An antibody Fv against a GRAM domain-containing protein

The surface that this antibody covers on its target, a GRAM domain-containing protein, is largely hydrophobic: a patch of strands and loops rich in aliphatic and aromatic side chains. All structures and binding effects described here are computed, not measured.

Target: MQTKLEAGEAILRKSPANHQRGIEAVGGRLYLTQQRLIFEAHAFNVQTGATVVPLPSITALRKDWTLLFGAIPVFPNCLVVSSQAGEDNRFTLFRRTPWIEEIQKLKGMT

Starting antibody: VH: QVQLVQSGAEVKKPGSSVKVSCKAFGGSISNYLVSWVRQAPGQGLEWMGRIIPIYDHANYAQKFQGRVTLIADKSTNTAYMELSSLRSEDTAVYYCAGLDIMNMKNPKEIWGQGTMVTVSS VL: DIQMTQSPSSLSASVGDRVTITCRASQGIKYALAWYQQKPEKAPKSLIYAAYKLRSGVPSRFSGSGSGTDFTLTISSLQPEDFATYYCQQYLGLRSTFGGGTKVEIK

The two are predicted to dock like this:
Amino acid sequence: MQTKLEAGEAILRKSPANHQRGIEAVGGRLYLTQQRLIFEAHAFNVQTGATVVPLPSITALRKDWTLLFGAIPVFPNCLVVSSQAGEDNRFTLFRRTPWIEEIQKLKGMT
Amino acid sequence: QVQLVQSGAEVKKPGSSVKVSCKAFGGSISNYLVSWVRQAPGQGLEWMGRIIPIYDHANYAQKFQGRVTLIADKSTNTAYMELSSLRSEDTAVYYCAGLDIMNMKNPKEIWGQGTMVTVSS
Amino acid sequence: DIQMTQSPSSLSASVGDRVTITCRASQGIKYALAWYQQKPEKAPKSLIYAAYKLRSGVPSRFSGSGSGTDFTLTISSLQPEDFATYYCQQYLGLRSTFGGGTKVEIK
């Protein structure tokens, strides 16, 4: 993991994932901490940044299909993360339910 | 290199059914989204439907709903299109096309050679 | 199903000409538009996907543009091997539709 964590912040869950960027899926890793979701693309320059979604900003979580070319539903394995700050983030994950449950639990604790 | 090879030409009577096969060589049919497209003589391309073999999940054009069935047989590495209640206007070349969904970054598209189906009395 | 209106139905042009073909969708399809080339008695060949992205091995004289409902295929300098019929295809969501085709004839 290239993103620096804050004092007391720990990685609670990690998985290989794809992040939808326009019409292409970008491969990388998704991390969950007590504070945020962090996506880091493979072979990505850390100085150009990671995609960070603060847990308090999340307004909805849902299951959906992964879209080929951003349009064709091909795999039923997408987690959609809606937030206050912008457009939805779409992540392709092996198993979505544990992520949803843990995020909801963390948000309920604060 | 993956190839799609289709079954041979068929002559059918009105009211019968036809089942066209599309076999993958050099790779697994389960790696593809398989579409079926037909072309009547002198006419344009017509999308009939598609199947995702790994999930056995098919979608059909409204025009063909109820008459077309798409099948994937993973054990024989073959996709099938079955069209029932044939009419003379179903006379066409039928194509299968595969889009590699296991490589989402650079998915290749491959086409079968086409199968002529003639419906006549 | 979404209807695709393609124009013109045919055209004649000389080698070296700039050729433009258009497609209009009956409703918004974002960028979910592909272009195909088909020569007589051959399977179609994919040229462009996502309205503007060239497939591998497709000459750079081919380009696509547009989004929403209006789309254009351009051949910047027509070559003898470009004699063919061209089709657009929308692929947004569960079902797809082809345009009626444009036959390009070389003078």
């Amino acid at each position: 993991m290239q993103t620096k964590l804050e004092a007391g912040e720990a990685i609670l869950r990690k998985s290989p994932a794809n992040h939808q960027r326009g019409i292409e899926a970008v491969g990388g890793r998704l991390y969950l901490t007590q504070q945020r979701l962090i996506f880091e693309a493979h072979a990505f320059n850390v100085q150009t940044g990671a995609t960070v979604v603060p847990l308090p900003s999340i307004t909805a979580l849902r299951k959906d299909w992964t879209l080929l070319f951003g349009a064709i539903p091909v795999f039923p394995n997408c987690l959609v993360v809606s937030s206050q700050a912008g457009e939805d983030n779409r992540f392709t994950l092996f198993r979505r339910t544990p992520w949803i449950e843990e995020i909801q639990k963390l948000k309920g604790m604060t | 290199q993956v190839q799609l090879v289709q079954s041979g030409a068929e002559v059918k009577k009105p009211g019968s059914s036809v089942k066209v096969s599309c076999k993958a060589f050099g790779g697994s049919i389960s790696n593809y989204l398989v579409s079926w497209v037909r072309q009547a003589p002198g006419q344009g391309l017509e999308w009939m439907g598609r199947i995702i073999p790994i999930y056995d999940h098919a979608n059909y054009a409204q025009k063909f709903q109820g008459r077309v069935t798409l099948i994937a047989d993973k054990s024989t590495n073959t996709a099938y299109m079955e069209l029932s209640s044939l009419r003379s206007e179903d006379t066409a070349v039928y194509y299968c096309a595969g889009l590699d969904i296991m490589n989402m970054k650079n998915p290749k598209e491959i086409w079968g050679q086409g199968t002529m189906v003639t419906v006549s009395s | 199903d979404i209807q695709m209106t393609q124009s013109p139905s045919s055209l004649s042009a000389s080698v070296g000409d700039r050729v433009t073909i258009t497609c209009r969708a009956s409703q918004g399809i974002k960028y979910a538009l592909a272009w195909y080339q088909q020569k007589p008695e051959k399977a179609p060949k994919s040229l462009i996907y996502a309205a503007y992205k060239l497939r591998s091995g497709v000459p750079s004289r081919f380009s696509g543009s547009g989004s929403g409902t209006d789309f254009t295929l351009t051949i910047s300098s027509l070559q003898p091997e470009d004699f063919a019929t061209y089709y657009c295809q929308q692929y947004l969501g569960l079902r797809s539709t082809f345009g009626g085709g444009t036959k390009v004839e070389i003078k």

Numbering runs sequentially along each chain. Antibody residues are marked heavy or light, and all others belong to the target. At the start, the heavy chain covers Trp65, Leu68, Phe69, Val74, Phe75 and Pro76, while the light chain meets Ile23, Glu24, Phe69, Ala71 and Ile72. Each mutant is made from and compared with the template, the best design so far, and only improvements are carried forward.

Problem: Is the mutant with heavy Pro107 to Lys, light Lys53 to His and light Gly93 to Ala a poorer predicted binder than the template?

Solution: Yes, far poorer. In the template, heavy Pro107 rests on Leu68 and Phe69, light Lys53 touches Ile23 and forms a salt bridge with Glu24, and light Gly93 shares a backbone hydrogen bond with Ala71. The mutant cannot be placed reliably, and no single edit can be blamed.

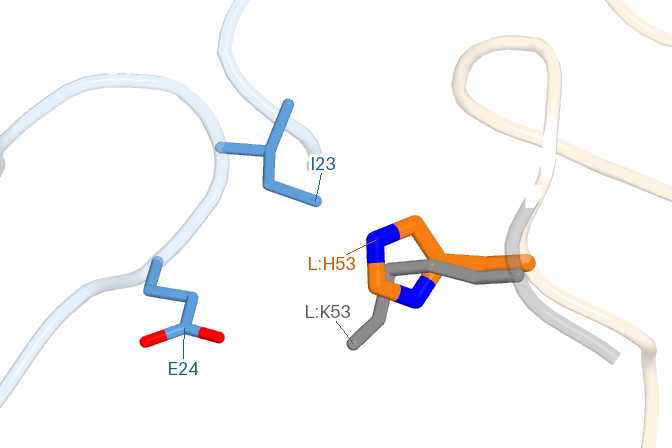
Light Lys53 to His beside Ile23 and Glu24, with the old side chain gray, the new one orange and target residues blue. In every panel, a dashed line is a polar contact in that particular model; the discussion ignores those that don't recur across predictions.

Problem: Do heavy Leu33 to Ile, heavy Arg50 to Asn and light Tyr49 to Phe bring about stronger predicted binding?

Solution: No, it weakens sharply. Both original heavy residues only graze the strand around Ile72, while light Tyr49, in the framework, lies against Phe69. Without a dependable model of the new complex, the cause stays open.

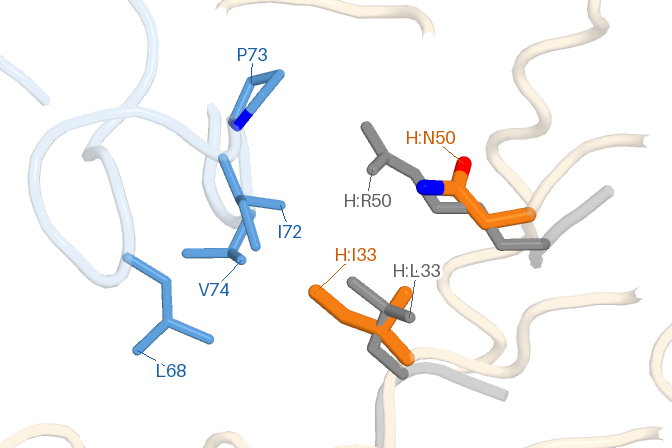
Heavy Leu33 to Ile and heavy Arg50 to Asn, with Ile72, Pro73 and Val74.

Problem: Does predicted binding survive heavy Asn106 to Glu intact?

Solution: Yes, essentially intact. Neither side chain makes lasting contact from this CDR-H3 position, which probably explains why the added charge is tolerated.

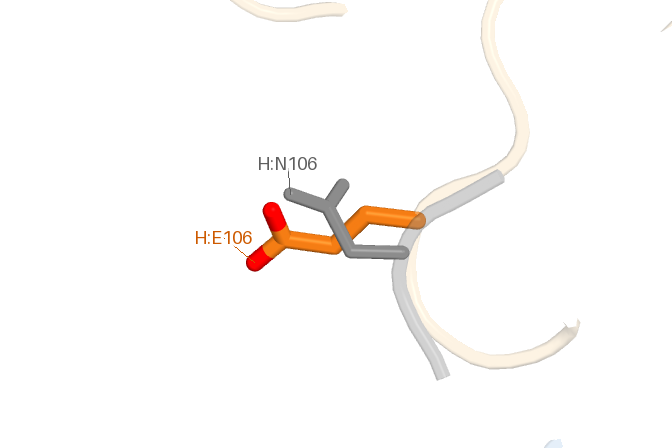
Heavy Asn106 to Glu, with no target residue near enough to draw.

Problem: Would swapping the template for the heavy Pro107 to Ile mutant improve our hit?

Solution: No, the prediction is a lateral change. Isoleucine, also nonpolar, keeps the contacts with Leu68 and Phe69. Heavy Leu99 leaves Phe69 and heavy Met104 leaves Val74, at no apparent net cost.

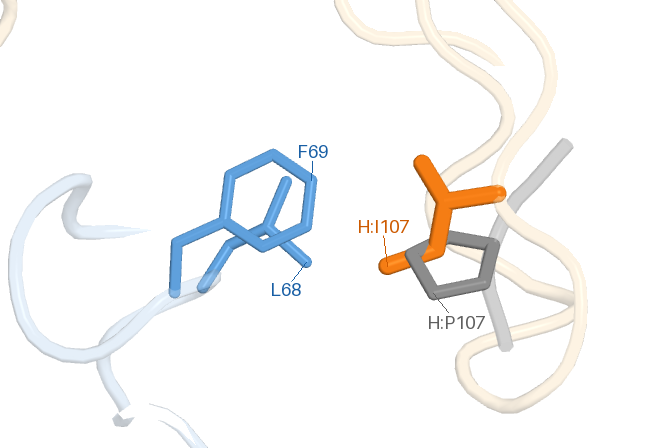
Heavy Pro107 to Ile, with Leu68 and Phe69.

Problem: Does the light Gly93 to Asp mutant show enhanced predicted affinity?

Solution: No, diminished. This CDR-L3 glycine bonds to Ala71 backbone to backbone. Aspartate adds bulk and charge, but the model is too uncertain to show whether either is responsible.

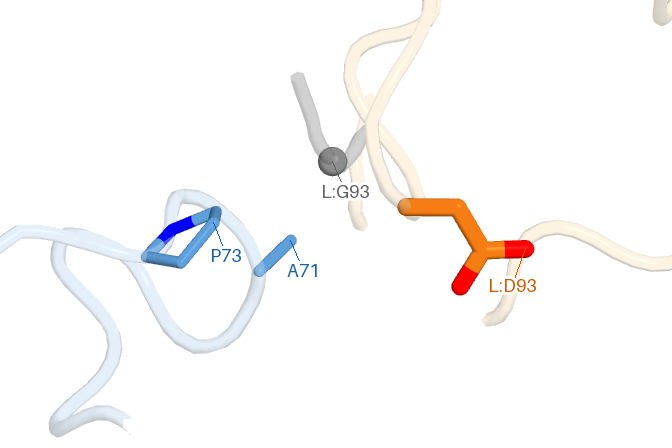
Light Gly93 to Asp, with Ala71 and Pro73.

Problem: Do heavy Arg50 to Gly, light Tyr91 to Met and light Gly93 to Tyr make a poorer predicted binder?

Solution: Yes, a poorer one, with no clear binding arrangement. Losing the light Tyr91 ring, which lies against Phe69, Ala71 and Ile72, may matter, but its effect cannot be separated from the other edits.

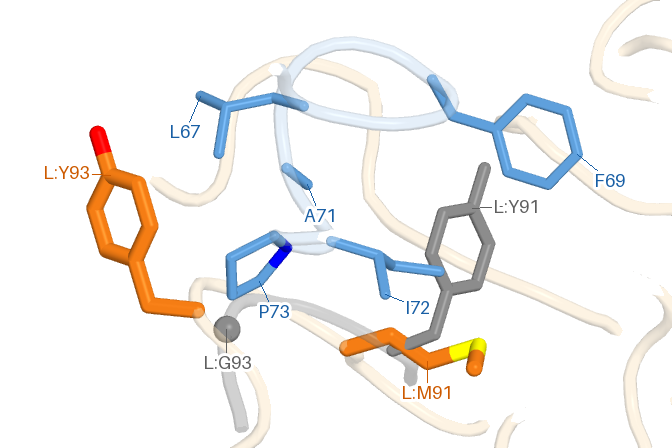
Light Tyr91 to Met and light Gly93 to Tyr, with Phe69, Ala71 and Ile72.

Problem: Does light Tyr31 to Val bring about stronger binding?

Solution: No, predicted binding roughly matches the template. Either residue only brushes Ile23 from CDR-L1, so the ring seems dispensable. Elsewhere, heavy Tyr55 gains Trp65 and heavy Leu99 loses Phe69.

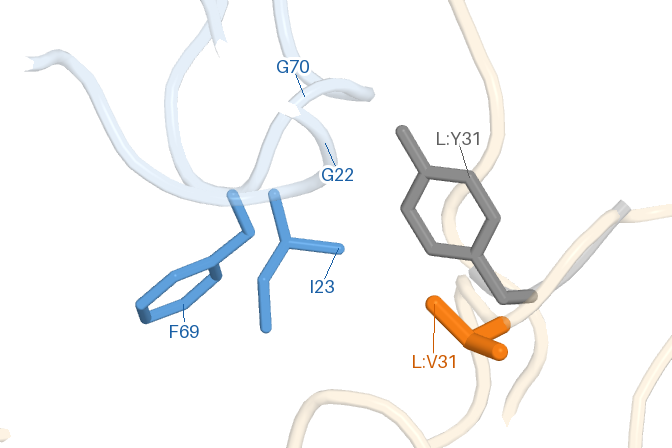
Light Tyr31 to Val, with Ile23 and Phe69.

Problem: Does predicted binding survive heavy Met104 to Pro intact?

Solution: Yes, and it improves, so this mutant becomes the template. Methionine packs against Leu68 and Val74, whereas proline only skims Leu68 and Phe69. Heavy Tyr55 gains Trp65, but heavy Leu99 loses Phe69 and heavy Pro107 loses Leu68. The contacts alone do not explain the gain; proline may stiffen CDR-H3 in a useful shape.

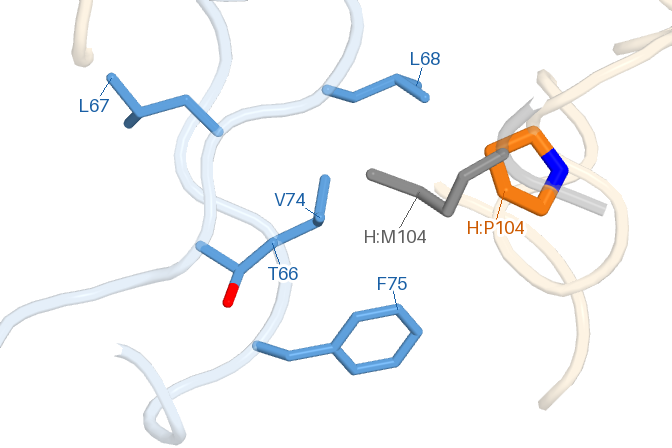
Heavy Met104 to Pro, with Leu68 and Val74.

Problem: Would adopting heavy Asn106 to Ser and light Lys53 to Arg improve our hit?

Solution: No, it is a sideways move in the predictions. Arginine stays positive, preserving the Glu24 salt bridge as well as the Ile23 contact from CDR-L2. Serine, like asparagine, finds no stable partner on the target.

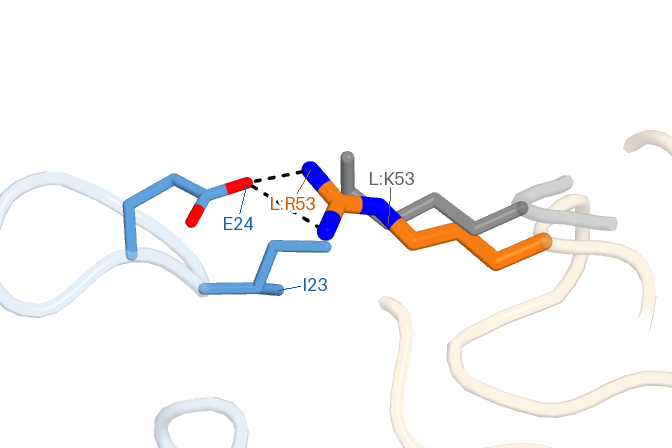
Light Lys53 to Arg, with Ile23 and Glu24.

Problem: Does the light Gly93 to Arg mutant show enhanced computed affinity?

Solution: No, comparable. Arginine keeps the backbone bond to Ala71 and adds a salt bridge with Asp64, but also approaches the positive Arg90. Attraction and repulsion may cancel.

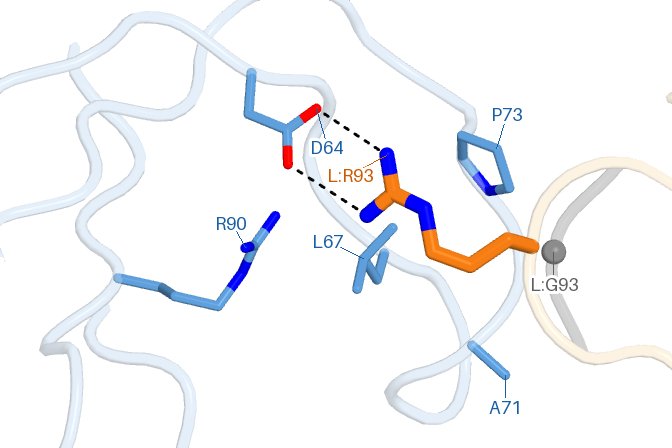
Light Gly93 to Arg, with Asp64, Ala71 and Arg90.

Problem: Is the mutant with heavy Leu33 to Glu and light Ala32 to Val a poorer predicted binder?

Solution: Yes, much poorer, and its position on the target is unresolved. Heavy Leu33 sits at the edge of Ile72 and Val74, and light Ala32 just reaches Ala71. Charge beside hydrophobic residues could be costly, as could crowding, but neither edit is tested alone.

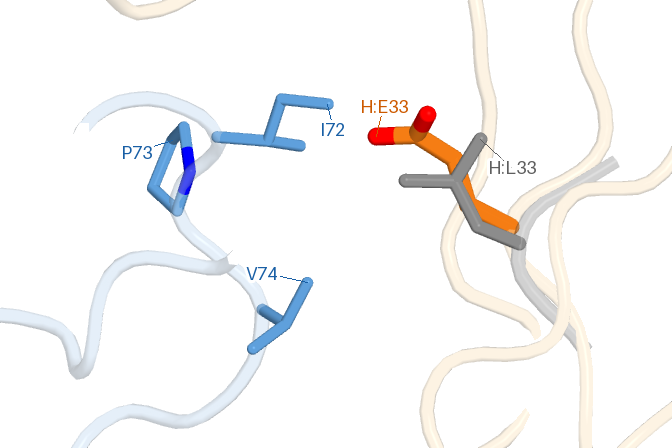
Heavy Leu33 to Glu, with Ile72, Pro73 and Val74.

Problem: Does heavy Ile52 to Tyr bring about stronger binding?

Solution: No, predicted binding weakens. This CDR-H2 position trades packing against Val74 for a hydrogen bond to the Pro73 backbone. Heavy Tyr55 bonds to the Val74 backbone but loses Phe75, and heavy His57 loses Trp65. Although heavy Leu99 regains Phe69 and heavy Pro107 regains Leu68, the gains apparently fail to repay the lost CDR-H2 packing.

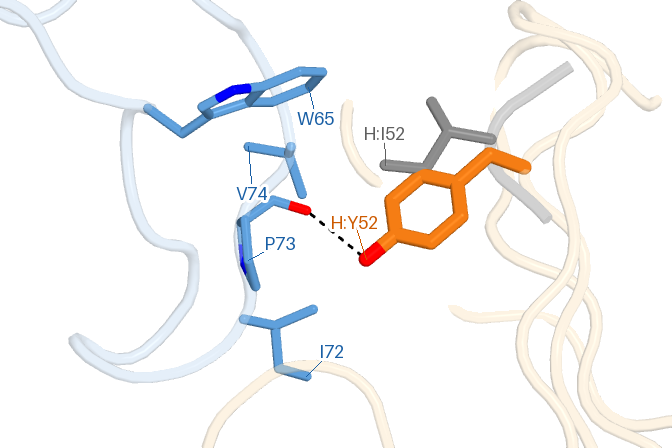
Heavy Ile52 to Tyr, with Trp65, Pro73 and Val74.

Problem: Does predicted binding survive light Gly93 to Asn intact?

Solution: No, it weakens greatly. No trustworthy model shows what becomes of the Ala71 backbone bond. Size alone cannot explain the loss, since the larger arginine is tolerated, nor can negative charge, since asparagine is neutral.

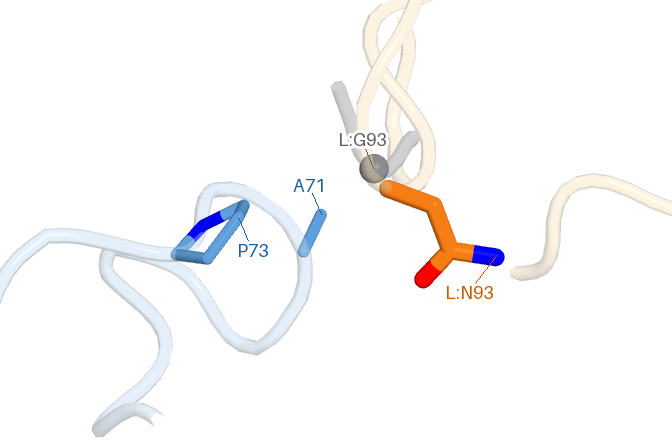
Light Gly93 to Asn, with Ala71 and Pro73.

Problem: Would adopting light Ala32 to Leu and light Tyr91 to Leu improve our hit?

Solution: No, a large setback is predicted. The edits add bulk near Ala71 and remove the ring that spans Phe69, Ala71 and Ile72. Either could spoil the fit, but the new contacts cannot be determined.

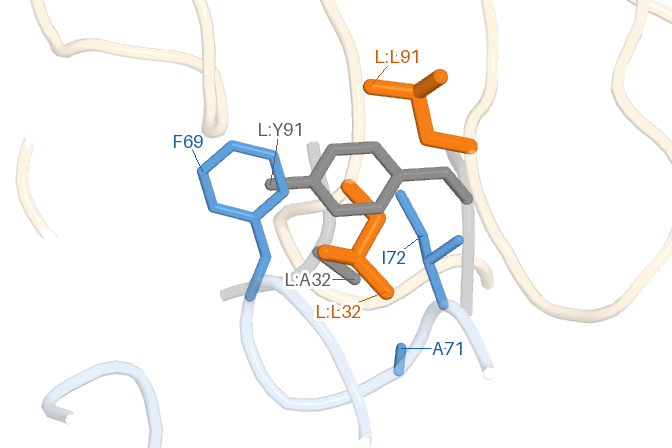
Light Tyr91 to Leu and light Ala32 to Leu, with Phe69, Ala71 and Ile72.

Problem: Does the mutant with heavy Tyr55 to Trp and heavy Leu99 to Ala show enhanced predicted affinity?

Solution: No, greatly diminished, with no reliable placement. Heavy Tyr55 nestles against Trp65, Phe75 and Pro76, where a larger ring may not fit. Alanine may also fall short of Leu68, which heavy Leu99 covers. Either or both could be responsible.

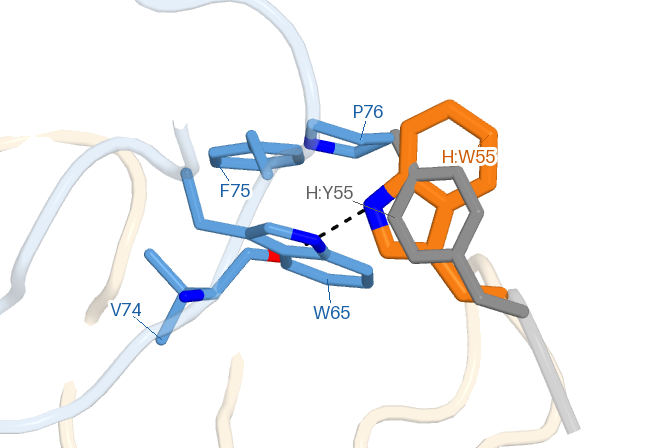
Heavy Tyr55 to Trp, with Trp65, Phe75 and Pro76.

Problem: Is the mutant with heavy Ile52 to Leu and light Gly93 to Arg a poorer predicted binder?

Solution: No, it is a better one and becomes the template. Leucine keeps Val74 and also reaches Trp65, while light Leu94 gains Pro73. Arginine again bonds to Ala71 and pairs with Asp64 near Arg90. Since arginine alone changes little, leucine's different branching probably makes the difference, at least in this pairing.

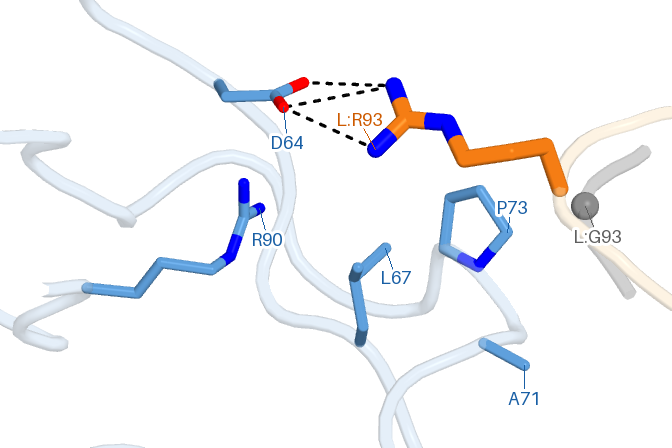
Light Gly93 to Arg, with Asp64, Ala71, Pro73 and Arg90.

Problem: Do heavy Met102 to Phe, heavy Asn106 to Glu and light Leu94 to Asn bring about stronger binding?

Solution: Yes, stronger binding is predicted, and all three edits are kept. Phenylalanine retains the Phe75 contact, perhaps benefiting from ring against ring packing. Glutamate grazes Phe69, asparagine makes only slight contact where leucine packs against Pro73, and light Tyr49 loses Phe69. No edit can take sole credit, though the glutamate alone makes little difference on the starting template.

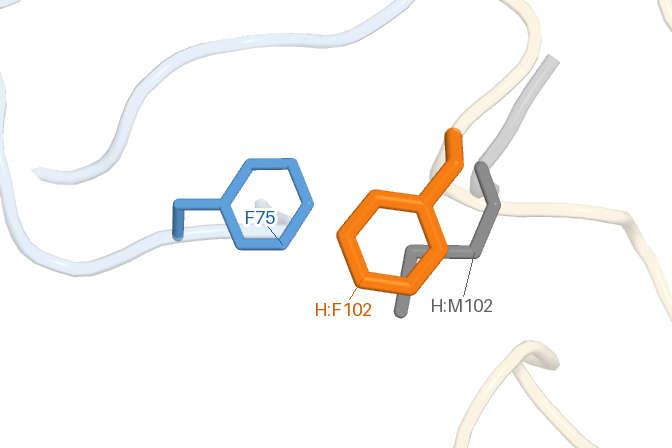
Heavy Met102 to Phe, with Phe75.

This mutant is the best overall, predicted to bind far better than the start, with moderate confidence in its modelled interface. It carries heavy Leu52, heavy Phe102, heavy Pro104, heavy Glu106, light Arg93 and light Asn94.

Final antibody: VH: QVQLVQSGAEVKKPGSSVKVSCKAFGGSISNYLVSWVRQAPGQGLEWMGRILPIYDHANYAQKFQGRVTLIADKSTNTAYMELSSLRSEDTAVYYCAGLDIFNPKEPKEIWGQGTMVTVSS VL: DIQMTQSPSSLSASVGDRVTITCRASQGIKYALAWYQQKPEKAPKSLIYAAYKLRSGVPSRFSGSGSGTDFTLTISSLQPEDFATYYCQQYLRNRSTFGGGTKVEIK

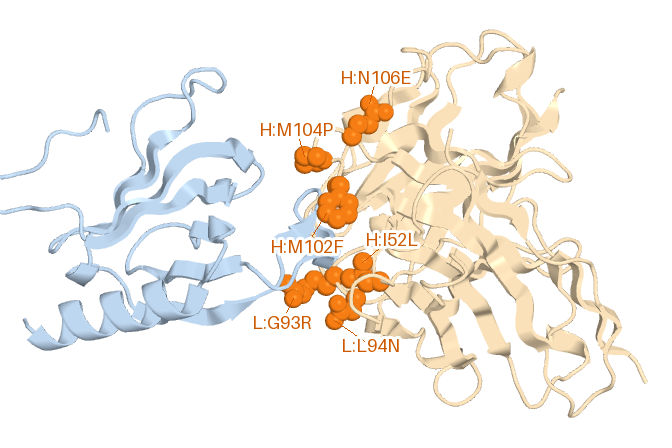
The whole final complex, with the target pale blue, the antibody pale orange and side chains that differ from the start as orange spheres.

The predictions favor nonpolar and aromatic cover for this surface. In CDR-H2, that means aliphatic heavy Leu52 on Trp65 and Val74, heavy Tyr55 across Trp65, Phe75 and Pro76, and heavy His57 on Trp65. In CDR-H3, it means hydrophobic heavy Ile101 on Val74 and Phe75, heavy Phe102 on Phe75 and heavy Pro107 on Phe69, with heavy Pro104 possibly shaping the loop. Light Tyr91 supplies a ring over Ala71 and Ile72, and light position 93 holds the Ala71 backbone as either glycine or arginine.

The predictions disfavor tyrosine at heavy 52 and aspartate or asparagine at light 93. Less certainly, because these edits come only in combinations, they also argue against charge at heavy 33 or heavy 107, enlarging light Ala32 or heavy Tyr55, trimming heavy Leu99, and removing the ring of light Tyr91.